The surface this antibody Fv covered on the DUF883 domain-containing protein from Burkholderiales was almost entirely helical, with many charged and polar side chains among a few hydrophobic ones. All the structures and binding effects below came from computational prediction, and none was measured at the bench.

Target sequence: MMQANELQQRLDHVESTVHEAAQRCQSAQAVPMDIKNCMQELDQRIGQARNMMQSAQDEQQMRQCVDDLEQLGDRAKDACEHSQGNIDDELKNAIMQAHRELSDLKHQLH

Starting Fv: VH: QVQLVQSGAEVKKPGASVKVSCKASGYNFAIYFYHWVRQAPGQGLEWMGYILDLQDTTKYNEKFRGKATMTSDTSASTAYMELSSLRSDDTAVYYCARALSKRSGFDYWGQGTTVTVSS VL: DIVMTQSPSTLSASVGDRVTITCKASQDIYYYLAWYQQKPGKAPKLLISDAKRPQSGVPSRFSGSGSGTEFTLTISSLQPDDFATYFCQQNGSPLRTFGQGTKLEIK

The two are predicted to dock like this:
């Protein structure tokens, strides 16, 4: 079972990855709008999740929070896969890494 | 447990108003979209609009502009929809539903509130 | 508004049958489409999000496919519990619209 401070440390790492990718999405000329939208929403929601984890929350609320983040990560992954290769590899790798870490967190909480 | 619980059934006369509540529990109320959906007897689902408490944002299906007013109360974790100037064709079940984002489906629904308008 | 046209309106089938319900959008909605199941007297229940992603607890016989303007819900082998009304919903716009519904009946 994962302790609350371990969960927060992992979310802080994912948040850093997501925030940098979201900023690259906004500054890049050719990034499709659905990728920009997905990354913007994921960035906002992961910051809210980190704030929620800093207050004492029950296990069910933490699982729901991670489930929501993983759903947004999946949407971002799907948007990348439906792109016809017009985003750079570094950005694509960051999005895929964020998705993988959120999926791993969801698995460990279930 | 994510749950949306709506207020009970209402019977109203034409010209009255009704305010339906939708109380959320098990999560952070303010960061989700609360949609309202109408279903008249024997009919399909009709989207009425949404409210997002965090940004104090509402959007209405134009059909219901002036008929429906959507509000929320953060401290009570409750979304509200008020219907004014009720007519018999406002008789329906009214659902609230939650969406994670502007482009997400409705993952949780209230049980529905039957509003009956009769003379 | 994005118009969702669902077909057929009524579908008669037997337990064990494979059924297909189609939903067409009046403009490109990418994969932003949800499928709902509704039983009489109950709220709708989300089955599929983002065209093909099943919700937790949804039986594997339910699957979704499609993108752009044409989408399909498939039930691979009907069970008694599956006789209900099904709705699609576009999520490509915050101003949501539903298809008119498909009533799946016992033959």
């Amino acid at each position: 079972m994962m302790q609350a401070n371990e969960l927060q440390q992992r979310l802080d790492h994912v948040e850093s990855t997501v925030h940098e990718a979201a900023q690259r999405c906004q500054s890049a000329q050719a990034v499709p709008m659905d990728i920009k939208n997905c990354m913007q929403e994921l960035d906002q929601r992961i910051g809210q999740a980190r704030n929620m984890m800093q207050s004492a929350q029950d296990e069910q609320q933490m699982r729901q929070c991670v489930d929501d983040l993983e759903q947004l990560g999946d949407r971002a992954k799907d948007a990348c896969e439906h792109s016809q290769g017009n985003i750079d590899d570094e950005l694509k790798n960051a999005i895929m890494q964020a998705h993988r870490e959120l999926s791993d967190l969801k698995h460990q909480l279930h | 447990q994510v749950q949306l619980v709506q207020s009970g059934a209402e019977v109203k006369k034409p010209g009255a108003s009704v305010k339906v509540s939708c109380k959320a529990s098990g999560y952070n109320f303010a960061i989700y979209f609360y949609h309202w959906v109408r279903q008249a007897p024997g009919q399909g689902l009709e989207w009425m609009g949404y409210i997002l408490d965090l940004q104090d944002t509402t959007k209405y299906n134009e059909k219901f502009r002036g008929k429906a007013t959507m509000t929320s109360d953060t401290s009570a974790s409750t979304a509200y929809m008020e219907l004014s100037s009720l007519r018999s064709d406002d008789t329906a079940v009214y659902y609230c539903a939650r969406a994670l984002s502007k482009r997400s489906g409705f993952d949780y629904w209230g049980q529905g509130t039957t509003v009956t308008v009769s003379s | 508004d994005i118009v969702m046209t669902q077909s057929p309106s009524t579908l008669s089938a037997s337990v064990g049958d494979r059924v297909t319900i189609t939903c067409k959008a009046s403009q490109d909605i990418y994969y932003y489409l949800a499928w709902y199941q509704q039983k009489p007297g109950k709220a709708p229940k989300l089955l599929i999000s983002d065209a093909k992603r099943p919700q937790s607890g949804v039986p594997s016989r339910f699957s979704g496919s499609g993108s752009g303007t044409e989408f399909t819900l498939t039930i691979s082998s009907l069970q008694p519990d599956d006789f209900a009304t099904y709705f699609c919903q576009q999520n490509g716009s915050p101003l949501r619209t539903f298809g008119q519904g498909t009533k799946l009946e016992i033959k």

HC and LC mark the binder's heavy and light chains, each numbered sequentially rather than by an antibody scheme; residues without a chain label belong to the target. At the start, HC I31 and HC L100 made backbone hydrogen bonds to R45, and HC Y32 hydrogen-bonded to D68. HC S101, HC R103 and LC D50 converged on R75, while LC R53 formed a salt bridge with D74. Each variant was compared with the parent sequence, meaning the best design up to that point.

HC Y32D with HC S101K was predicted to weaken binding greatly, and the complex could not be modelled reliably. Aspartate would face D68 and lysine would face R75, so both substitutions plausibly traded a hydrogen bond for charge repulsion.

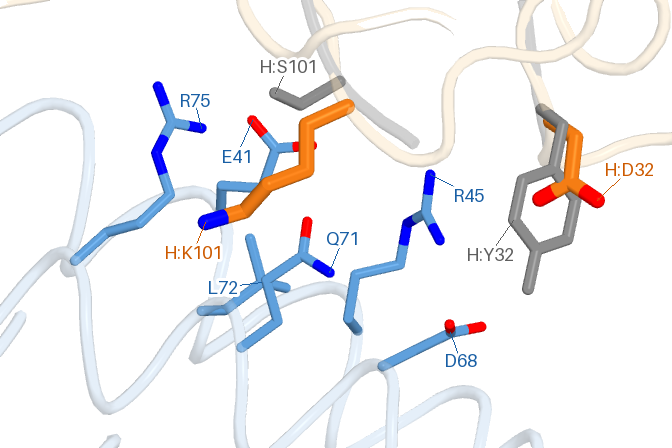
HC Y32D and HC S101K are overlaid on the parent pose, with old side chains gray, new ones orange and target residues, including D68 and R75, blue. Here and below, any dashes link polar atoms that lie close in one sampled model; only those that persist from model to model count as bonds in the text.

Pairing HC Y32E with HC K102R was also predicted to weaken binding sharply. No trustworthy arrangement emerged, though an acid next to D68 was again a suspect. The other substitution kept its charge, at a CDR-H3 position that had only grazed E41.

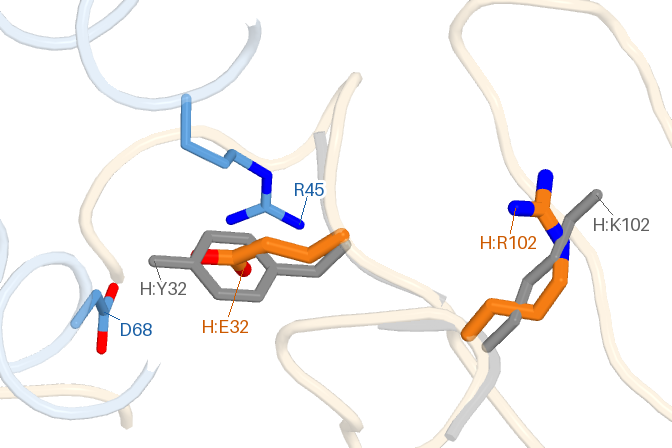
HC Y32E and HC K102R are laid onto the parent pose near R45 and D68.

HC L54R plus HC L100Q was predicted to weaken binding severely, leaving the Fv's placement uncertain. HC L54 in CDR-H2 had hardly reached Q48, whereas HC L100 had nestled among R45, D68, Q71 and L72. A polar glutamine may have suited that enclosed spot poorly.

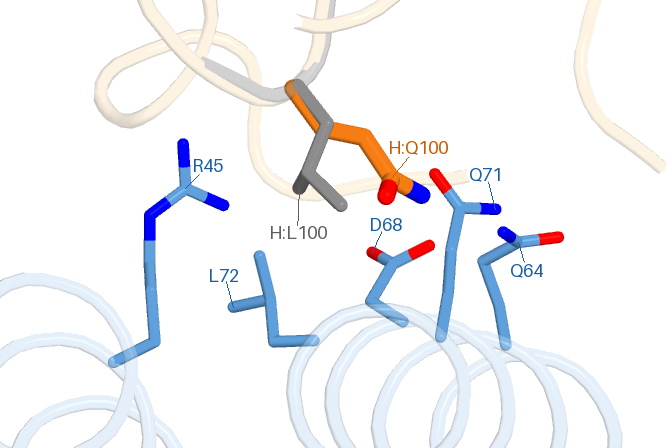
HC L100Q is superimposed on the parent pose among R45, D68, Q71 and L72.

With HC R103L and LC R53T, binding was predicted to weaken. The HC arginine had made a backbone hydrogen bond to R75, and the LC arginine a salt bridge to D74. Threonine could not keep that charge pair, but without a dependable structure the cause stayed open.

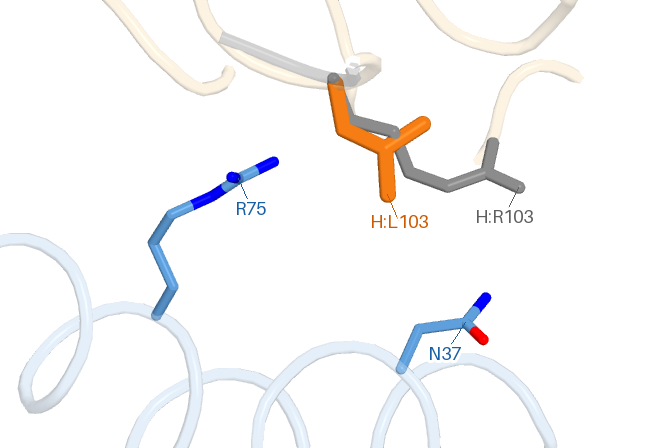
HC R103L is shown on the parent pose with N37 and R75.

HC K102I and HC S104A together were predicted to weaken binding greatly. The original CDR-H3 residues had only brushed E41 and R75, respectively, and the variant could not be placed with confidence, so the contacts did not explain the loss.

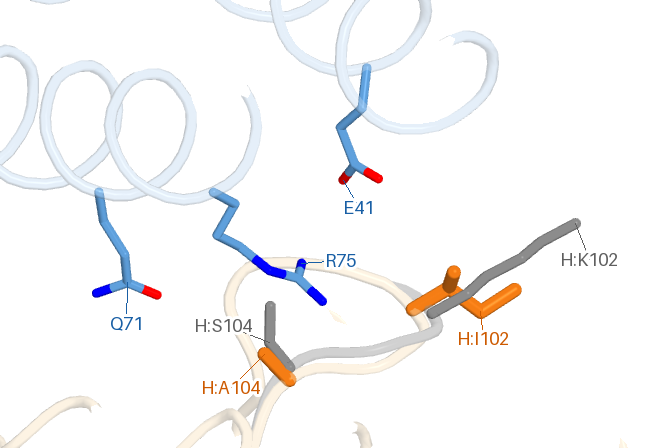
HC K102I and HC S104A are overlaid on the parent pose beside E41, Q71 and R75.

HC L100I with LC Y31F was predicted to strengthen binding, and this became the parent sequence. Isoleucine stayed against D68, Q71 and L72. Both HC 100 and HC 31 lost their backbone bonds to R45, which gained a hydrogen bond from HC Y32. In CDR-L1, phenylalanine settled against D34 and A79, which tyrosine had merely skimmed. A closer nonpolar fit at either position could have helped.

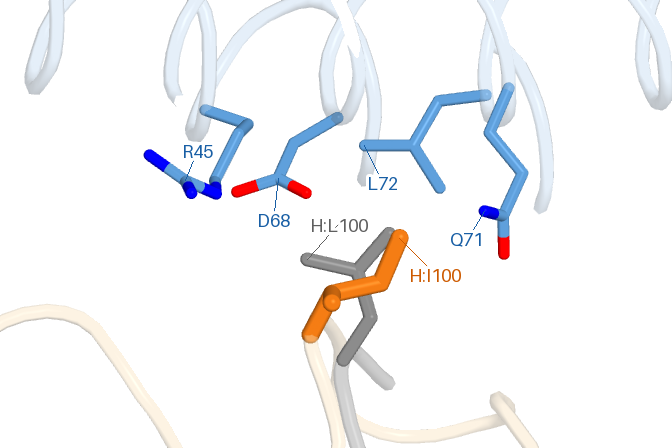
HC L100I is shown with R45, D68, Q71 and L72.

Combining HC Q55N with HC K102I was predicted to weaken binding drastically and gave no reliable complex. HC Q55 had made no lasting contact, and HC K102 only a marginal one with E41. Both variants carrying HC K102I fared badly, hinting that a positive charge near E41 mattered, although that substitution was never tested alone.

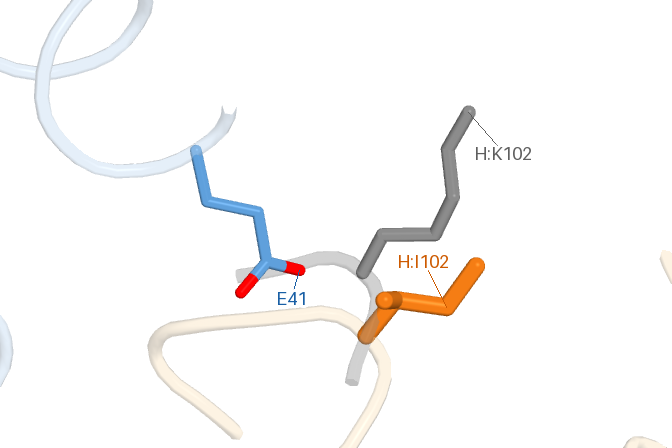
HC K102I is shown beside E41.

HC N28F and HC I31L, both in CDR-H1, were predicted to strengthen binding and were carried forward. Asparagine had rested on M52 alone, but phenylalanine spread across M52, M53, A56, Q61, M62 and C65, probably burying a methionine-rich patch well suited to an aromatic ring. Where isoleucine had leaned on R45, leucine lay against Q48, A49 and M52 and restored the backbone bond to R45. HC Y32 lost its own bond to R45, while HC Y27 reached Q64 and HC R98 formed a salt bridge with D68.

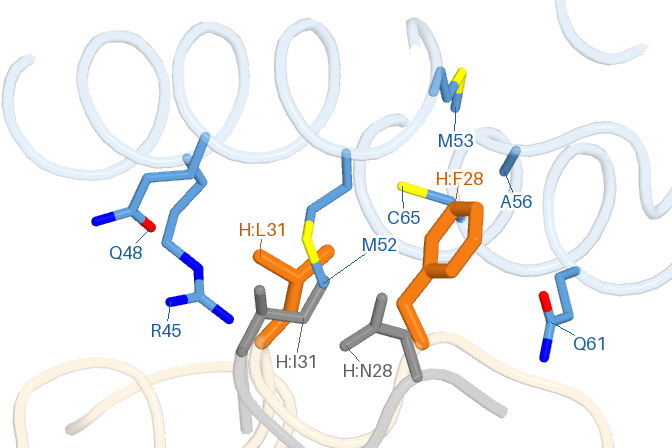
HC N28F and HC I31L are shown with R45, Q48, M52, M53 and C65.

HC F28Y with LC K52S left predicted binding about the same, so the parent sequence stood. Tyrosine covered the same patch and added a hydrogen bond to the A56 backbone, and HC Y32 re-engaged R45. Serine gave up only a faint contact with H82. The ring seemed to matter more than the hydroxyl.

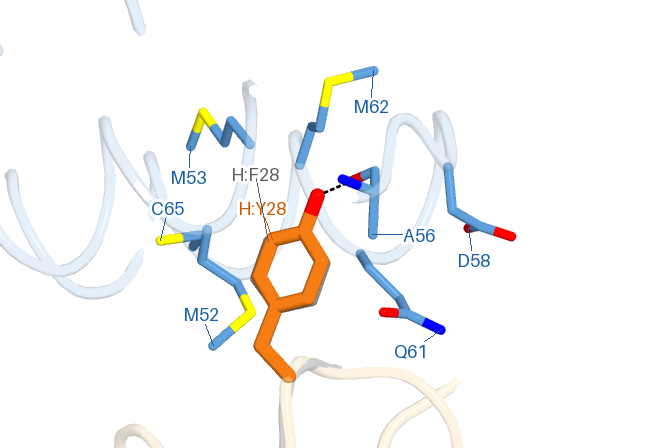
HC F28Y is shown among M52, M53, A56, M62 and C65.

For LC Y32A with LC R53P, the prediction was much weaker binding. Alanine lost the tyrosine's contact with R75, proline lost salt bridges to D74 and D78, and HC I100 slipped off Q71. Uncovering R75 may have been costly, and proline may also have distorted CDR-L2.

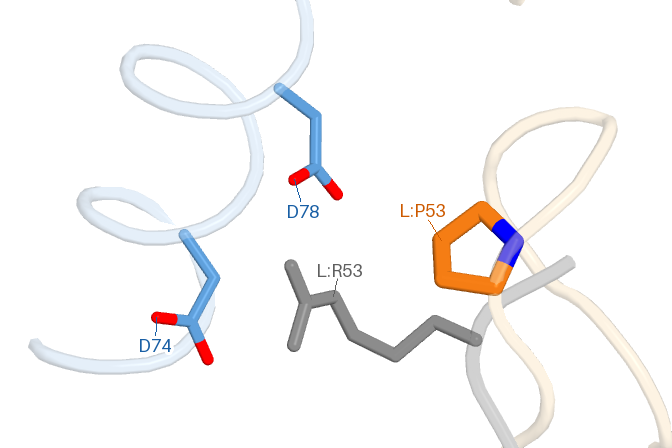
LC R53P is shown near D74 and D78.

HC L31I combined with HC S104V was predicted to weaken binding substantially. Isoleucine kept Q48 but lost A49, M52 and the backbone bond to R45. Valine pressed against R75, which serine had scarcely met, while HC R103 lost its bond there, suggesting crowding. Contacts from HC I100 to Q71 and LC F31 to A79 also disappeared, and a new hydrogen bond from LC Y30 to D34 did not compensate.

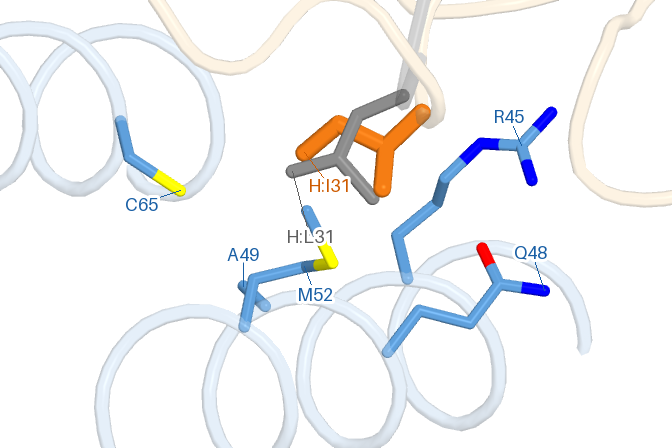
HC L31I is shown with R45, Q48, A49 and M52.

HC R103L alongside HC S104A was predicted to weaken binding. Leucine kept the backbone bond to R75 and added contacts with N37 and E41, while alanine, like serine, remained marginal. HC I100 lost Q71, but overall the contacts explained little. Removing a positive charge near E41 may have hurt both variants containing HC R103L.

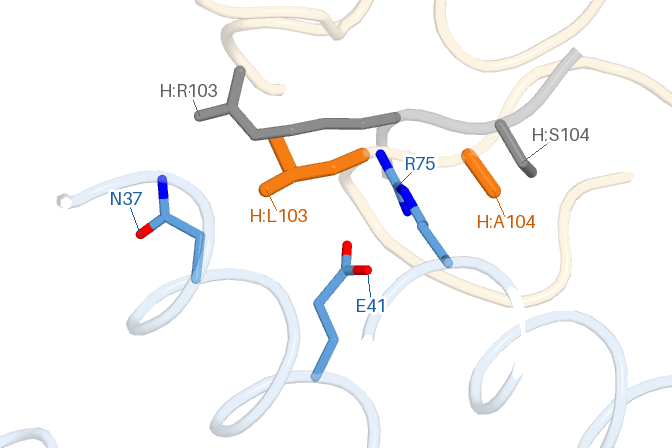
HC R103L and HC S104A are shown with N37, E41 and R75.

Binding was predicted to weaken steeply with HC Y27N and LC D50N, and no credible binding geometry was found. The tyrosine had lain against Q64, and the aspartate had formed a salt bridge with R75. Neutralizing that partner of R75 was a plausible cause, though the lost ring could have contributed.

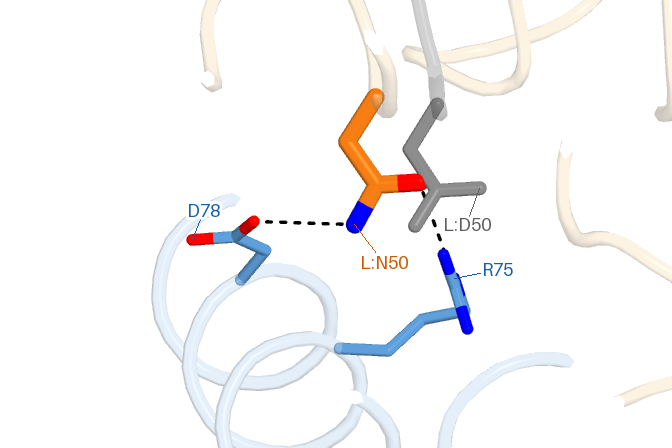
LC D50N is shown near R75 and D78.

HC L54T with LC Y32R made little difference to predicted binding and was not kept. Threonine loosened the leucine's contact with Q48. Arginine stayed against R75, bonded to its backbone and formed a salt bridge with D34, but also brought like charges together. These effects, along with several contact shifts elsewhere, may have cancelled out.

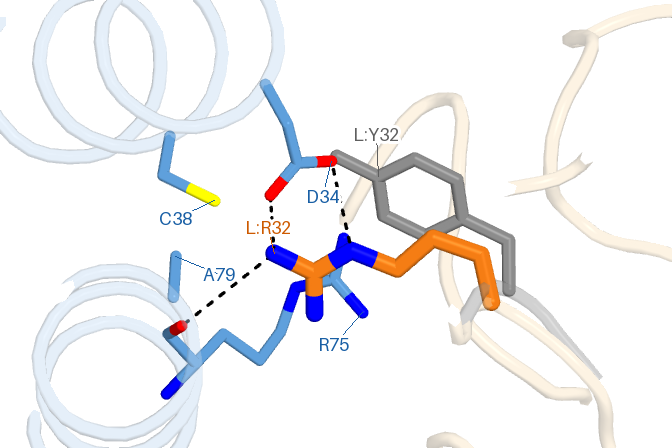
LC Y32R is shown among D34, C38, R75 and A79.

HC S101A with LC Q55R was predicted to strengthen binding, giving a new parent sequence. Alanine gave up the serine's hydrogen bonds to E41 and R75, remained against E41 and gained L72. The LC arginine made no persistent contact, where glutamine had grazed Q71. A small nonpolar residue may have fitted HC 101 better, although a longer-range effect of the added charge could not be excluded.

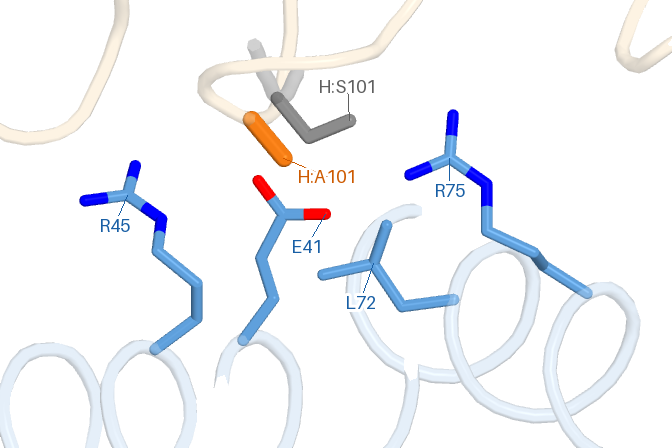
HC S101A is shown with E41, R45, L72 and R75.

LC Y32F plus LC R53E was predicted to leave binding roughly unchanged, and the parent sequence was retained. Phenylalanine kept R75 and added D34, N37 and C38. Glutamate forfeited the salt bridges to D74 and D78 and sat near the like-charged D78, but removed a positive charge beside K77. HC R103 gained a salt bridge with E41, while HC I100 lost Q71. The LC R53 bridges therefore appeared either dispensable or replaceable by gains elsewhere.

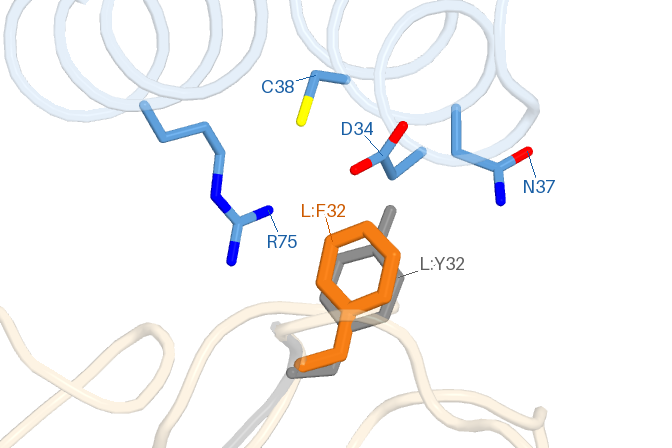
LC Y32F is shown with D34, N37, C38 and R75.

The best design overall carried HC N28F, HC I31L, HC L100I, HC S101A, LC Y31F and LC Q55R. It had a confidently modelled interface and was predicted to bind far more strongly than the starting Fv.

Final Fv: VH: QVQLVQSGAEVKKPGASVKVSCKASGYFFALYFYHWVRQAPGQGLEWMGYILDLQDTTKYNEKFRGKATMTSDTSASTAYMELSSLRSDDTAVYYCARAIAKRSGFDYWGQGTTVTVSS VL: DIVMTQSPSTLSASVGDRVTITCKASQDIYFYLAWYQQKPGKAPKLLISDAKRPRSGVPSRFSGSGSGTEFTLTISSLQPDDFATYFCQQNGSPLRTFGQGTKLEIK

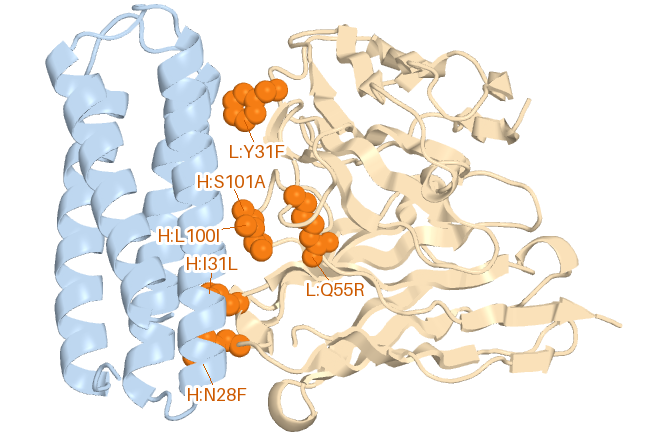
The whole final complex is shown with the target pale blue, the binder pale orange and the side chains that differ from the start as orange spheres.

Since substitutions came in pairs, preferences at single positions remained inferences. The predictions favored an aromatic ring at HC 28 over M52, M53 and M62, with leucine at HC 31 beside Q48 and A49. They also favored isoleucine at HC 100 and alanine at HC 101 against L72, and phenylalanine at LC 31 against D34 and A79. The polar side of the interface rested on HC Y32 and HC R98 at D68, and on LC D50, the HC R103 backbone and a small HC S104 at R75, with a large side chain at LC 32 alongside. The predictions disfavored variants that put an acid at HC 32, glutamine at HC 100 or lysine at HC 101, removed the charge from HC 102, HC 103 or LC 50, enlarged HC 104, or combined alanine at LC 32 with proline at LC 53.